What a Minibinder Needs at the Strand Surface of a DUF3455 Protein

The target is a DUF3455 domain-containing protein from Cupriavidus, and the sequence shown may be just one domain of it. Its binding site consists mostly of strands, with a few adjoining loops, and mixes nonpolar, polar and charged side chains.

Target sequence: MAGALASCASGISAPPELQPPDARGTIAAMHASGVQIYQCRRGNDGRLSWTFLAPEATLKDDTGQRVVRHYAGPTWEAPDGSKVTGKVLQQKAQGPDSIPLLLLQATSTGGTGLLSKTRYVQRLKTEGGVAPAQGCTQEGQENRVPYRADYVFLE

Starting design, a helical minibinder of 73 residues: QQQYPDEYFSLAIADNFINYMEQYAKKTGNSKAKALYKKVKKEYQEMKKRGASDEEYQAFMAKYWAMLMKLRQ

Folding the sequences together gives this model.
Amino acid sequence: MAGALASCASGISAPPELQPPDARGTIAAMHASGVQIYQCRRGNDGRLSWTFLAPEATLKDDTGQRVVRHYAGPTWEAPDGSKVTGKVLQQKAQGPDSIPLLLLQATSTGGTGLLSKTRYVQRLKTEGGVAPAQGCTQEGQENRVPYRADYVFLE
Amino acid sequence: QQQYPDEYFSLAIADNFINYMEQYAKKTGNSKAKALYKKVKKEYQEMKKRGASDEEYQAFMAKYWAMLMKLRQ
């Protein structure tokens, strides 16, 4: 009986510091593939460096039937018109070659659909997405750095 | 204020976006991009002056990123 434990959901597998205090369940867990977009910019110290602009990624669930777009804000948007923006509450390093794991709190939601009841977003199992360690030499140059991650939407 | 290089909002990321719009307008010579840049920069400066909230900046970023991507098509 009891075998339908919610603990099998990917949201529960997150490190403790990335588990929100009052989440009630998992709306969706999705696999992301895309890029972190950087631009070469001169900082206040006069040095050129890669500076973050935005993500650009497509998220798909295990069935391949549900798709979510991810872009600046940060924003997640489903084809049904529902969307959510978030703000980072916690992060956890994932090593020098991967962007950190994140817990985000939803700051707004729009539309009616898949994402409408989202209260938290987790970014887990990150791979890549880190700007090159060596600097850049041309101000304005754009670099699109591949990454993968799992995103979990929680209610 | 902490700086996170991705998915975390900060004024540094908003500044990067404004600079990106400026560079895009210069490189392409696109009159619509130039007009958009001028409007967006003015709004950004007014938000900074009045101390806009993080949520206001996030809405600003999402809105104008979408407009820029549509313009670039």

All structures and binding effects described here come from computation, not from experiment. Every mutation is in the binder, and each round is made from and compared with the running best, initially the starting design.

1. Asn16 to Thr, together with Trp65 to Glu, ranks far lower. Asn16, in helix 2, hydrogen bonds to target Arg41, Thr51 and the Phe52 backbone. Trp65, in helix 4, rests against target Ile37, Ala54, Tyr71 and Ala72. The variant cannot be placed reliably. Thr may lack the reach of Asn, and Glu puts a charge on a largely nonpolar patch, so either could be responsible.

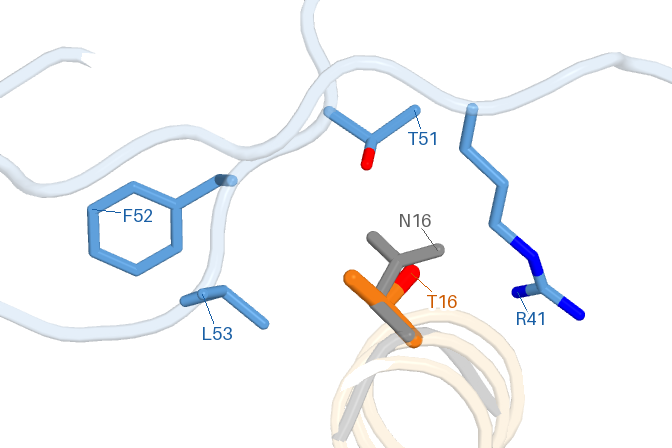
Asn16 to Thr near target Arg41, Thr51, Phe52 and Leu53, with the old side chain gray, the new one orange and target residues blue. The close-ups each come from a single predicted structure, whose polar contacts are dashed; some don't hold up in repeat predictions, and the text doesn't count them.

2. Asp6 to Leu with Phe17 to Leu leaves predicted affinity about level. In helix 1, Asp6 lies against target Phe52 and forms a salt bridge with Arg123, whereas Leu only grazes Phe52. Either residue at position 17 just brushes target Leu53. The salt bridge appears dispensable, but neither mutation is kept.

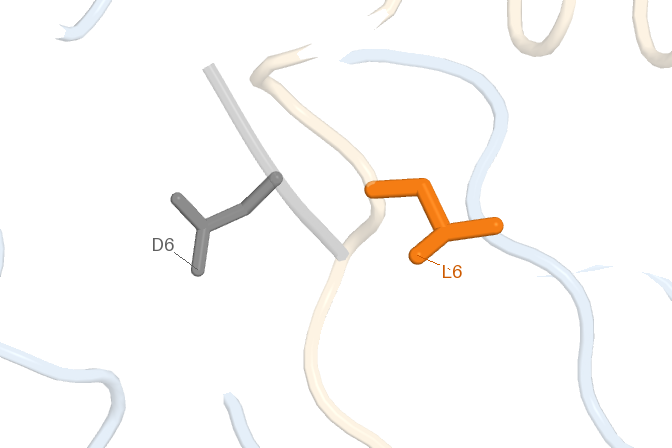
Asp6 to Leu, with no target residue near enough to be drawn.

3. With Asp6 to Glu and Tyr20 to Arg, predicted affinity falls sharply. Tyr20, in helix 2, covers target Gln39, Leu53 and Glu142 and hydrogen bonds to that glutamate. Arg might seem a good partner for Glu142, yet no dependable binding arrangement emerges. Losing the ring is a plausible cause, although Glu6 may contribute.

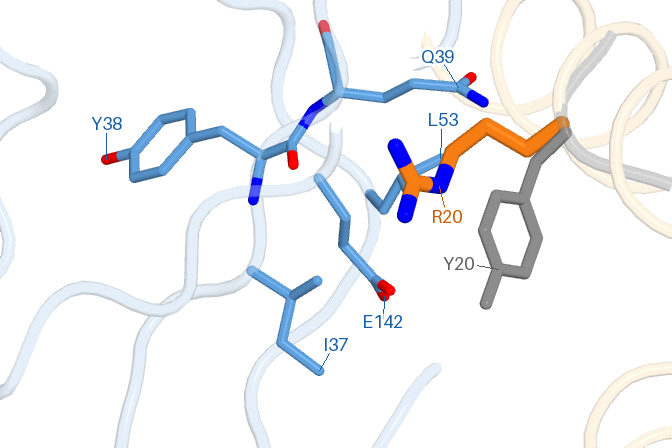
Tyr20 to Arg among target Ile37, Tyr38, Gln39, Leu53 and Glu142.

4. Pro5 to Gln plus Trp65 to Tyr ranks about the same. Pro5 skims target Phe52, and Gln finds no lasting partner. Tyr65 keeps target Ala54 and Ala72, gives up Ile37 and Tyr71, and adds Leu53 and a hydrogen bond to Glu56. One aromatic ring seems able to stand in for another here. The starting design remains the running best.

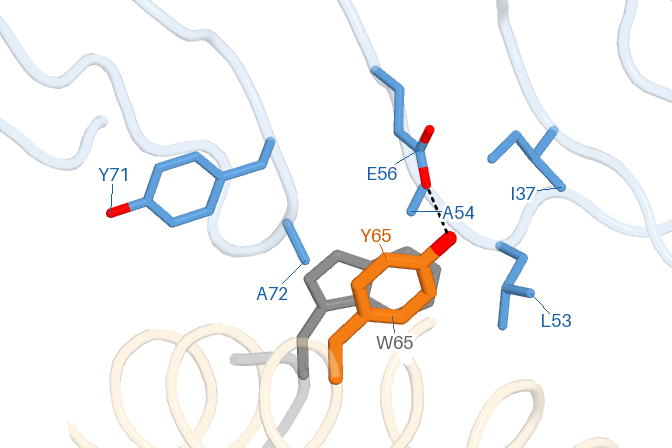
Trp65 to Tyr beside target Ile37, Leu53, Ala54, Glu56, Tyr71 and Ala72.

5. The pairing of Phe17 to His and Gln58 to Leu ranks much lower. Phe17 has little target contact, but Gln58, in helix 4, hydrogen bonds to the backbone of target Gly73 and Gly86. The variant's position on the target is uncertain. Leu cannot make those bonds, though His17 might also disturb the binder's own packing.

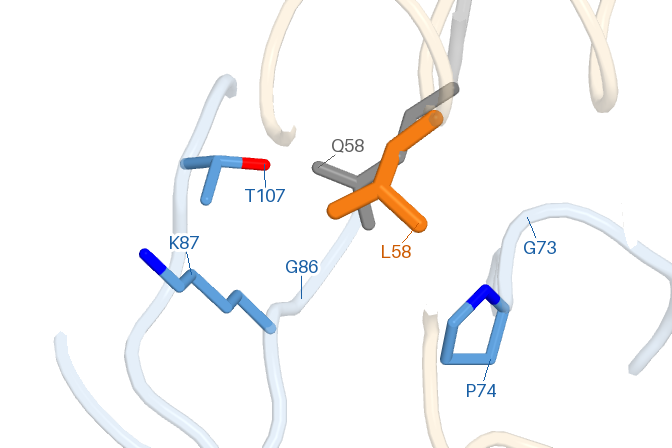
Gln58 to Leu near target Gly73, Pro74, Gly86, Lys87 and Thr107.

6. Gln58 to Tyr, on its own, makes predicted affinity fall steeply. The backbone bonds to target Gly73 and Gly86 give way to a complex that cannot be modelled with confidence. This isolates position 58 as sensitive. A slender, flexible amide probably reaches the exposed backbone in a way that neither Tyr nor Leu can.

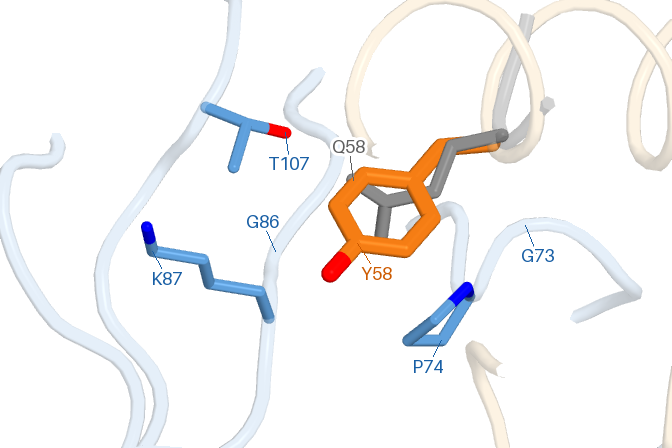
Gln58 to Tyr near target Gly73, Pro74, Gly86, Lys87 and Thr107.

7. Tyr4 to Phe brings no real change in rank. The helix 1 ring moves from target Gln91 to Val88, while binder Pro5 takes up contact with Gln91 and binder Gln58 meets target Thr107. The hydroxyl appears unnecessary, but removing it offers no advantage, so Tyr stays.

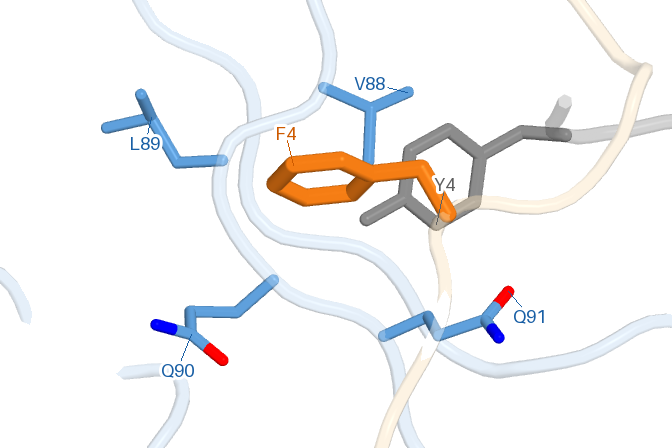
Tyr4 to Phe alongside target Val88, Leu89, Gln90 and Gln91.

8. Predicted affinity falls when Asp6 to Glu is combined with Glu7 to Gly. Glu6 retains target Phe52 and the Arg123 salt bridge, adding Pro55 and hydrogen bonds to Gln36 and His70. Position 7 trades its own Arg123 salt bridge and its contact with target Pro74 for a backbone hydrogen bond to Val88. Losing the Glu7 side chain, or loosening the helix with Gly, may outweigh the gains, but the two mutations cannot be separated.

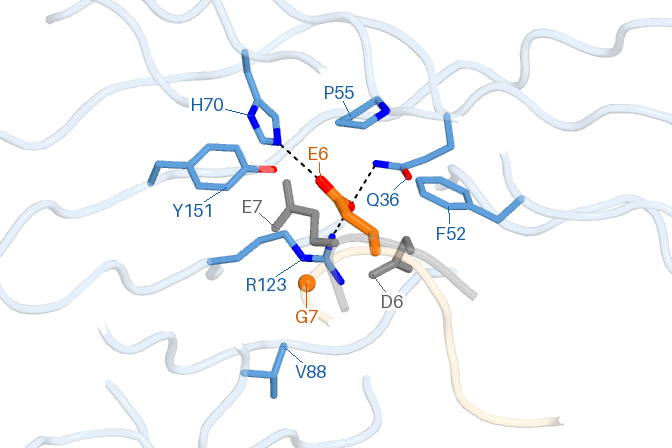
Asp6 to Glu and Glu7 to Gly, with target Gln36, Phe52, Pro55, His70, Val88 and Arg123.

9. Asp6 to Tyr leaves the rank essentially unchanged and is not kept. Tyr holds no stable target contact, so the links to Phe52 and Arg123 disappear at no apparent cost. As in round 2, the acid at position 6 seems optional, perhaps because binder Glu7 can also pair with Arg123.

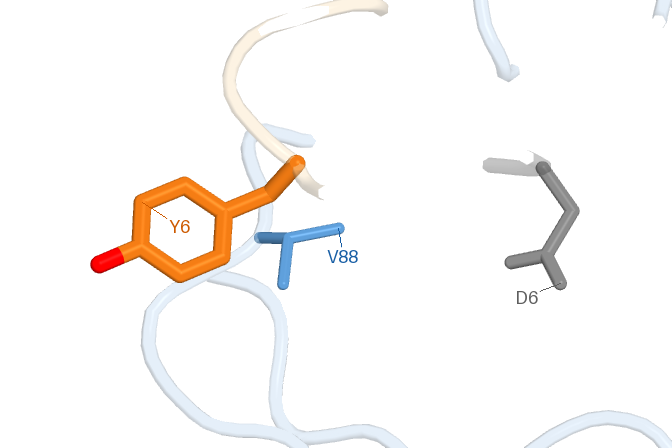
Asp6 to Tyr, shown with target Val88.

10. Glu55 to Tyr ranks lower. This helix 4 glutamate only brushes target Thr107, while Tyr settles against Ser108. The added packing does not explain the decline. The negative charge may matter, since target Lys87 lies in this region.

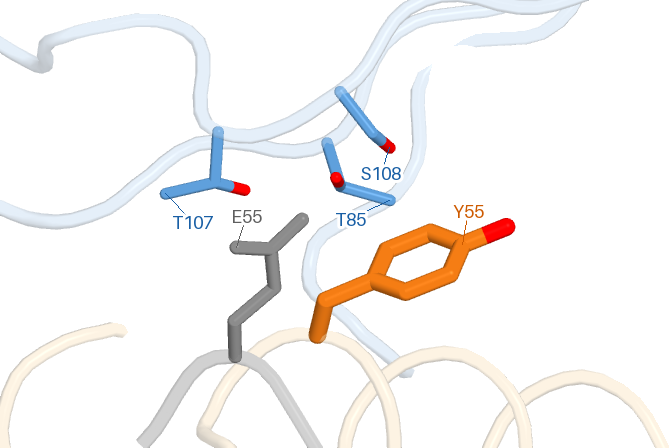
Glu55 to Tyr near target Thr85, Thr107 and Ser108.

11. For Tyr20 to Thr, predicted affinity falls. Thr still touches target Leu53 and hydrogen bonds to Gln39, but it no longer reaches Glu142. Together with round 3, this suggests that the site favors a broad ring with a hydroxyl at its far end.

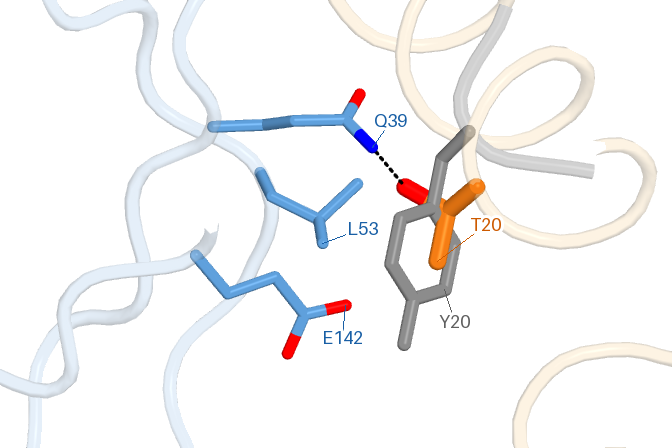
Tyr20 to Thr with target Gln39, Leu53 and Glu142.

12. Trp65 to Tyr, now alone, ranks level with the running best. Tyr again keeps target Ala54 and Ala72 and exchanges Ile37 and Tyr71 for a hydrogen bond to Glu56. Binder Gln58 loses its bond to target Gly73, as it also does in round 4, so that particular bond seems expendable. Trp is retained.

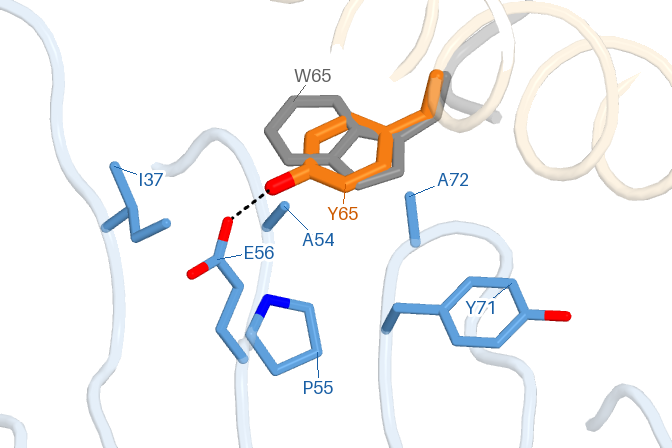
Trp65 to Tyr among target Ile37, Ala54, Pro55, Glu56, Tyr71 and Ala72.

13. Pro5 to Gln by itself barely moves predicted affinity. A glancing contact with target Phe52 becomes an equally faint one with Pro100. Position 5 appears to sit at the rim of the interface, and Gln is not adopted.

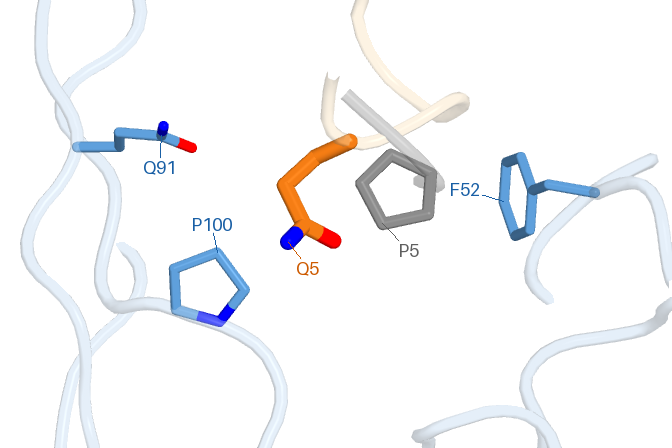
Pro5 to Gln near target Phe52, Gln91 and Pro100.

14. Asn19 to Asp with Glu55 to Lys ranks lower. In helix 2, Asp19 preserves the packing of Asn against target Arg41 and adds a salt bridge, while Lys55 merely skims target Thr107 and Ser108. Removing the acid at position 55 is the likelier cause, given round 10, but Asp19 is not tested alone. A new salt bridge does not guarantee a higher rank.

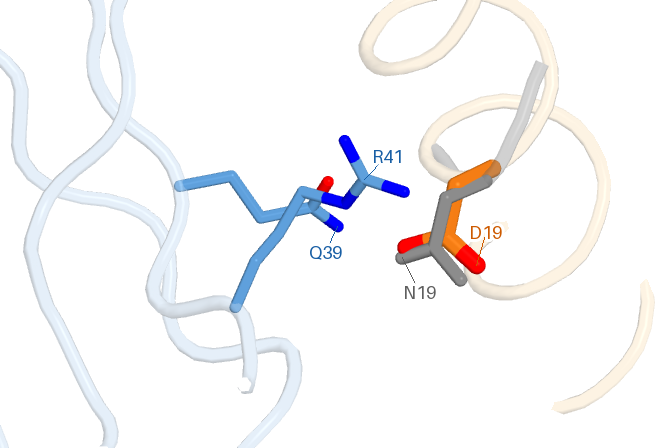
Asn19 to Asp beside target Gln39 and Arg41.

15. With Asn19 to Tyr, predicted affinity rises. Where Asn meets only target Arg41, the ring spreads across Gln39, Arg41 and Glu139, and Tyr hydrogen bonds to Glu139 and the Arg42 backbone. An unfavorable approach of binder Arg72 to target Arg144 also disappears, but that happens without benefit in rounds 2, 4 and 12. The wider packing and new bonds therefore seem the better explanation. This variant becomes the running best.

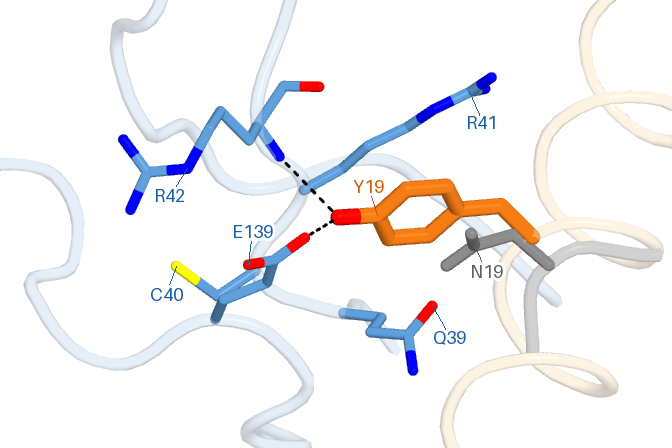
Asn19 to Tyr with target Gln39, Cys40, Arg41, Arg42 and Glu139.

16. Pro5 to Gln and Ile13 to Val together rank about the same as the Tyr19 design. Position 5 goes from no consistent contact to grazing target Phe52. In helix 2, Ile13 leans on Phe52, whereas the shorter Val only brushes Leu53. Trimming this nonpolar contact seems tolerable, but neither mutation is carried forward.

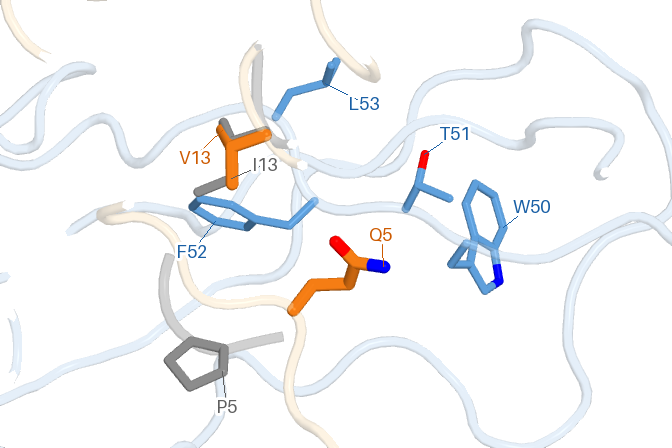
Pro5 to Gln and Ile13 to Val, with target Trp50, Thr51, Phe52 and Leu53.

17. The combination of Pro5 to Met and Ala62 to Gln ranks higher. Met5 makes only faint contact with target Gln91. In helix 4, Ala62 hardly reaches target Ala72, Gly73 and Thr75, but the longer Gln lies against Thr75 and hydrogen bonds to it. Elsewhere, binder Glu7 gains a hydrogen bond to target Gln36, and binder Tyr8 meets target Leu102. Gln62 offers the more direct explanation, yet Met5 could help by resettling helix 1, so the credit stays with the pair. Both enter the running best.

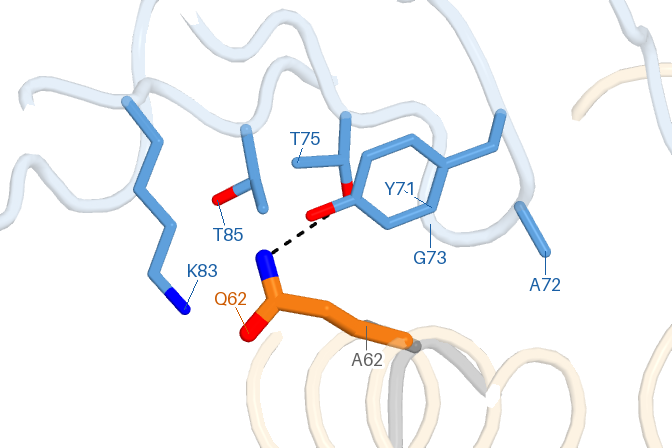
Ala62 to Gln near target Tyr71, Ala72, Gly73, Thr75, Lys83 and Thr85.

18. Lys27 to His leaves predicted affinity much as it is. The helix 2 lysine rests on target Gly140, while His just grazes Glu139. Binder Gln3 picks up packing and a hydrogen bond with target Tyr38. These shifts at the edges may offset each other, and Lys stays.

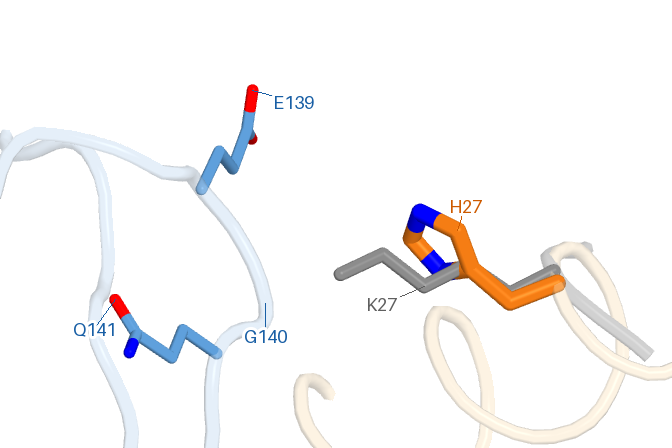
Lys27 to His beside target Glu139, Gly140 and Gln141.

19. Tyr4 to Phe with Gln23 to Arg ranks no differently overall. The ring at position 4 moves from target Pro100 to Gln91. In helix 2, Arg23 keeps the contact Gln has with target Gly140 and adds a salt bridge and a backbone hydrogen bond to Glu139. Meanwhile, binder Tyr8 loses target Leu102, and binder Tyr20 loses a backbone bond to target Gln39. Gains and losses may cancel, and neither mutation is kept.

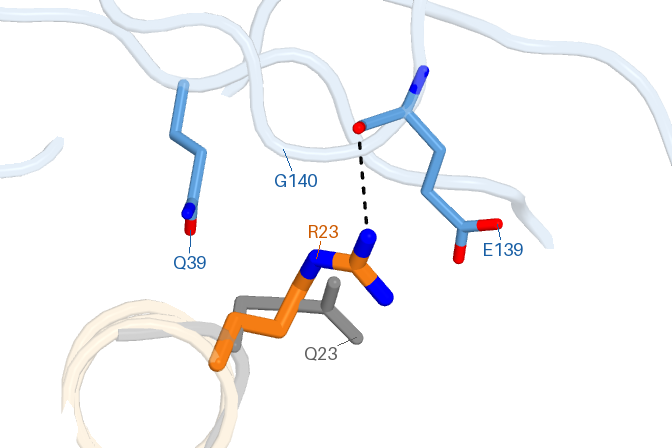
Gln23 to Arg with target Gln39, Glu139 and Gly140.

The best design overall comes from round 17 and carries Pro5 to Met, Asn19 to Tyr and Ala62 to Gln. It ranks far higher than the starting design, and its interface is predicted with confidence.

Final design: QQQYMDEYFSLAIADNFIYYMEQYAKKTGNSKAKALYKKVKKEYQEMKKRGASDEEYQAFMQKYWAMLMKLRQ

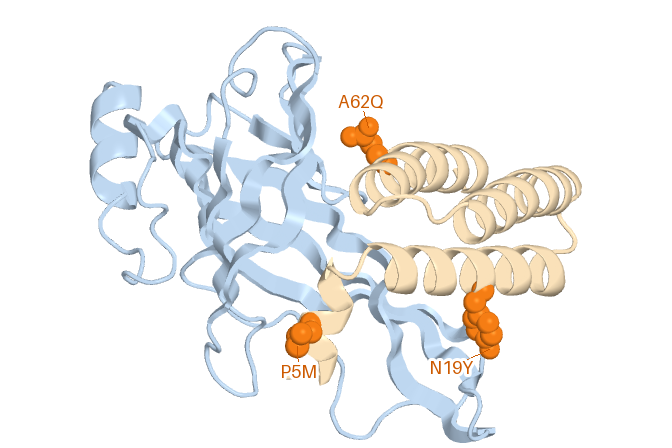
The final complex, with the target pale blue, the binder pale orange and the side chains that differ from the start as orange spheres.

For this target, the predictions favor an interface carried mainly by helices 2 and 4. Helix 2 does best with tyrosines at positions 19 and 20, whose rings cover target Gln39, Arg41 and Leu53 while they hydrogen bond to Glu139 and Glu142. Beside them, the small amide of Asn16 bonds to target Arg41 and the Phe52 backbone, though its contribution is never isolated.

On helix 4, the predictions favor Gln58 against the target backbone at Gly86, and Trp or Tyr at position 65 over target Ala54 and Ala72. They also favor an acid at position 55, which pairs with target Lys87 in the final model, and Gln62 on target Thr75, tested only with Met5. In helix 1, Glu7 is worth retaining opposite target Arg123, while positions 4, 5 and 6 accept several substitutions, as do positions 13, 23 and 27 in helix 2.

The clearest things to avoid are a bulky ring at position 58 or 55 and a short side chain at position 20. Thr16, Glu65, Arg20, His17, Leu58, Glu6, Gly7, Asp19 and Lys55 also deserve caution, although each ranks lower only as part of a pair. Variants with extra salt bridges bring no predicted gain here, whereas both advances include a longer, uncharged side chain that packs and hydrogen bonds at once.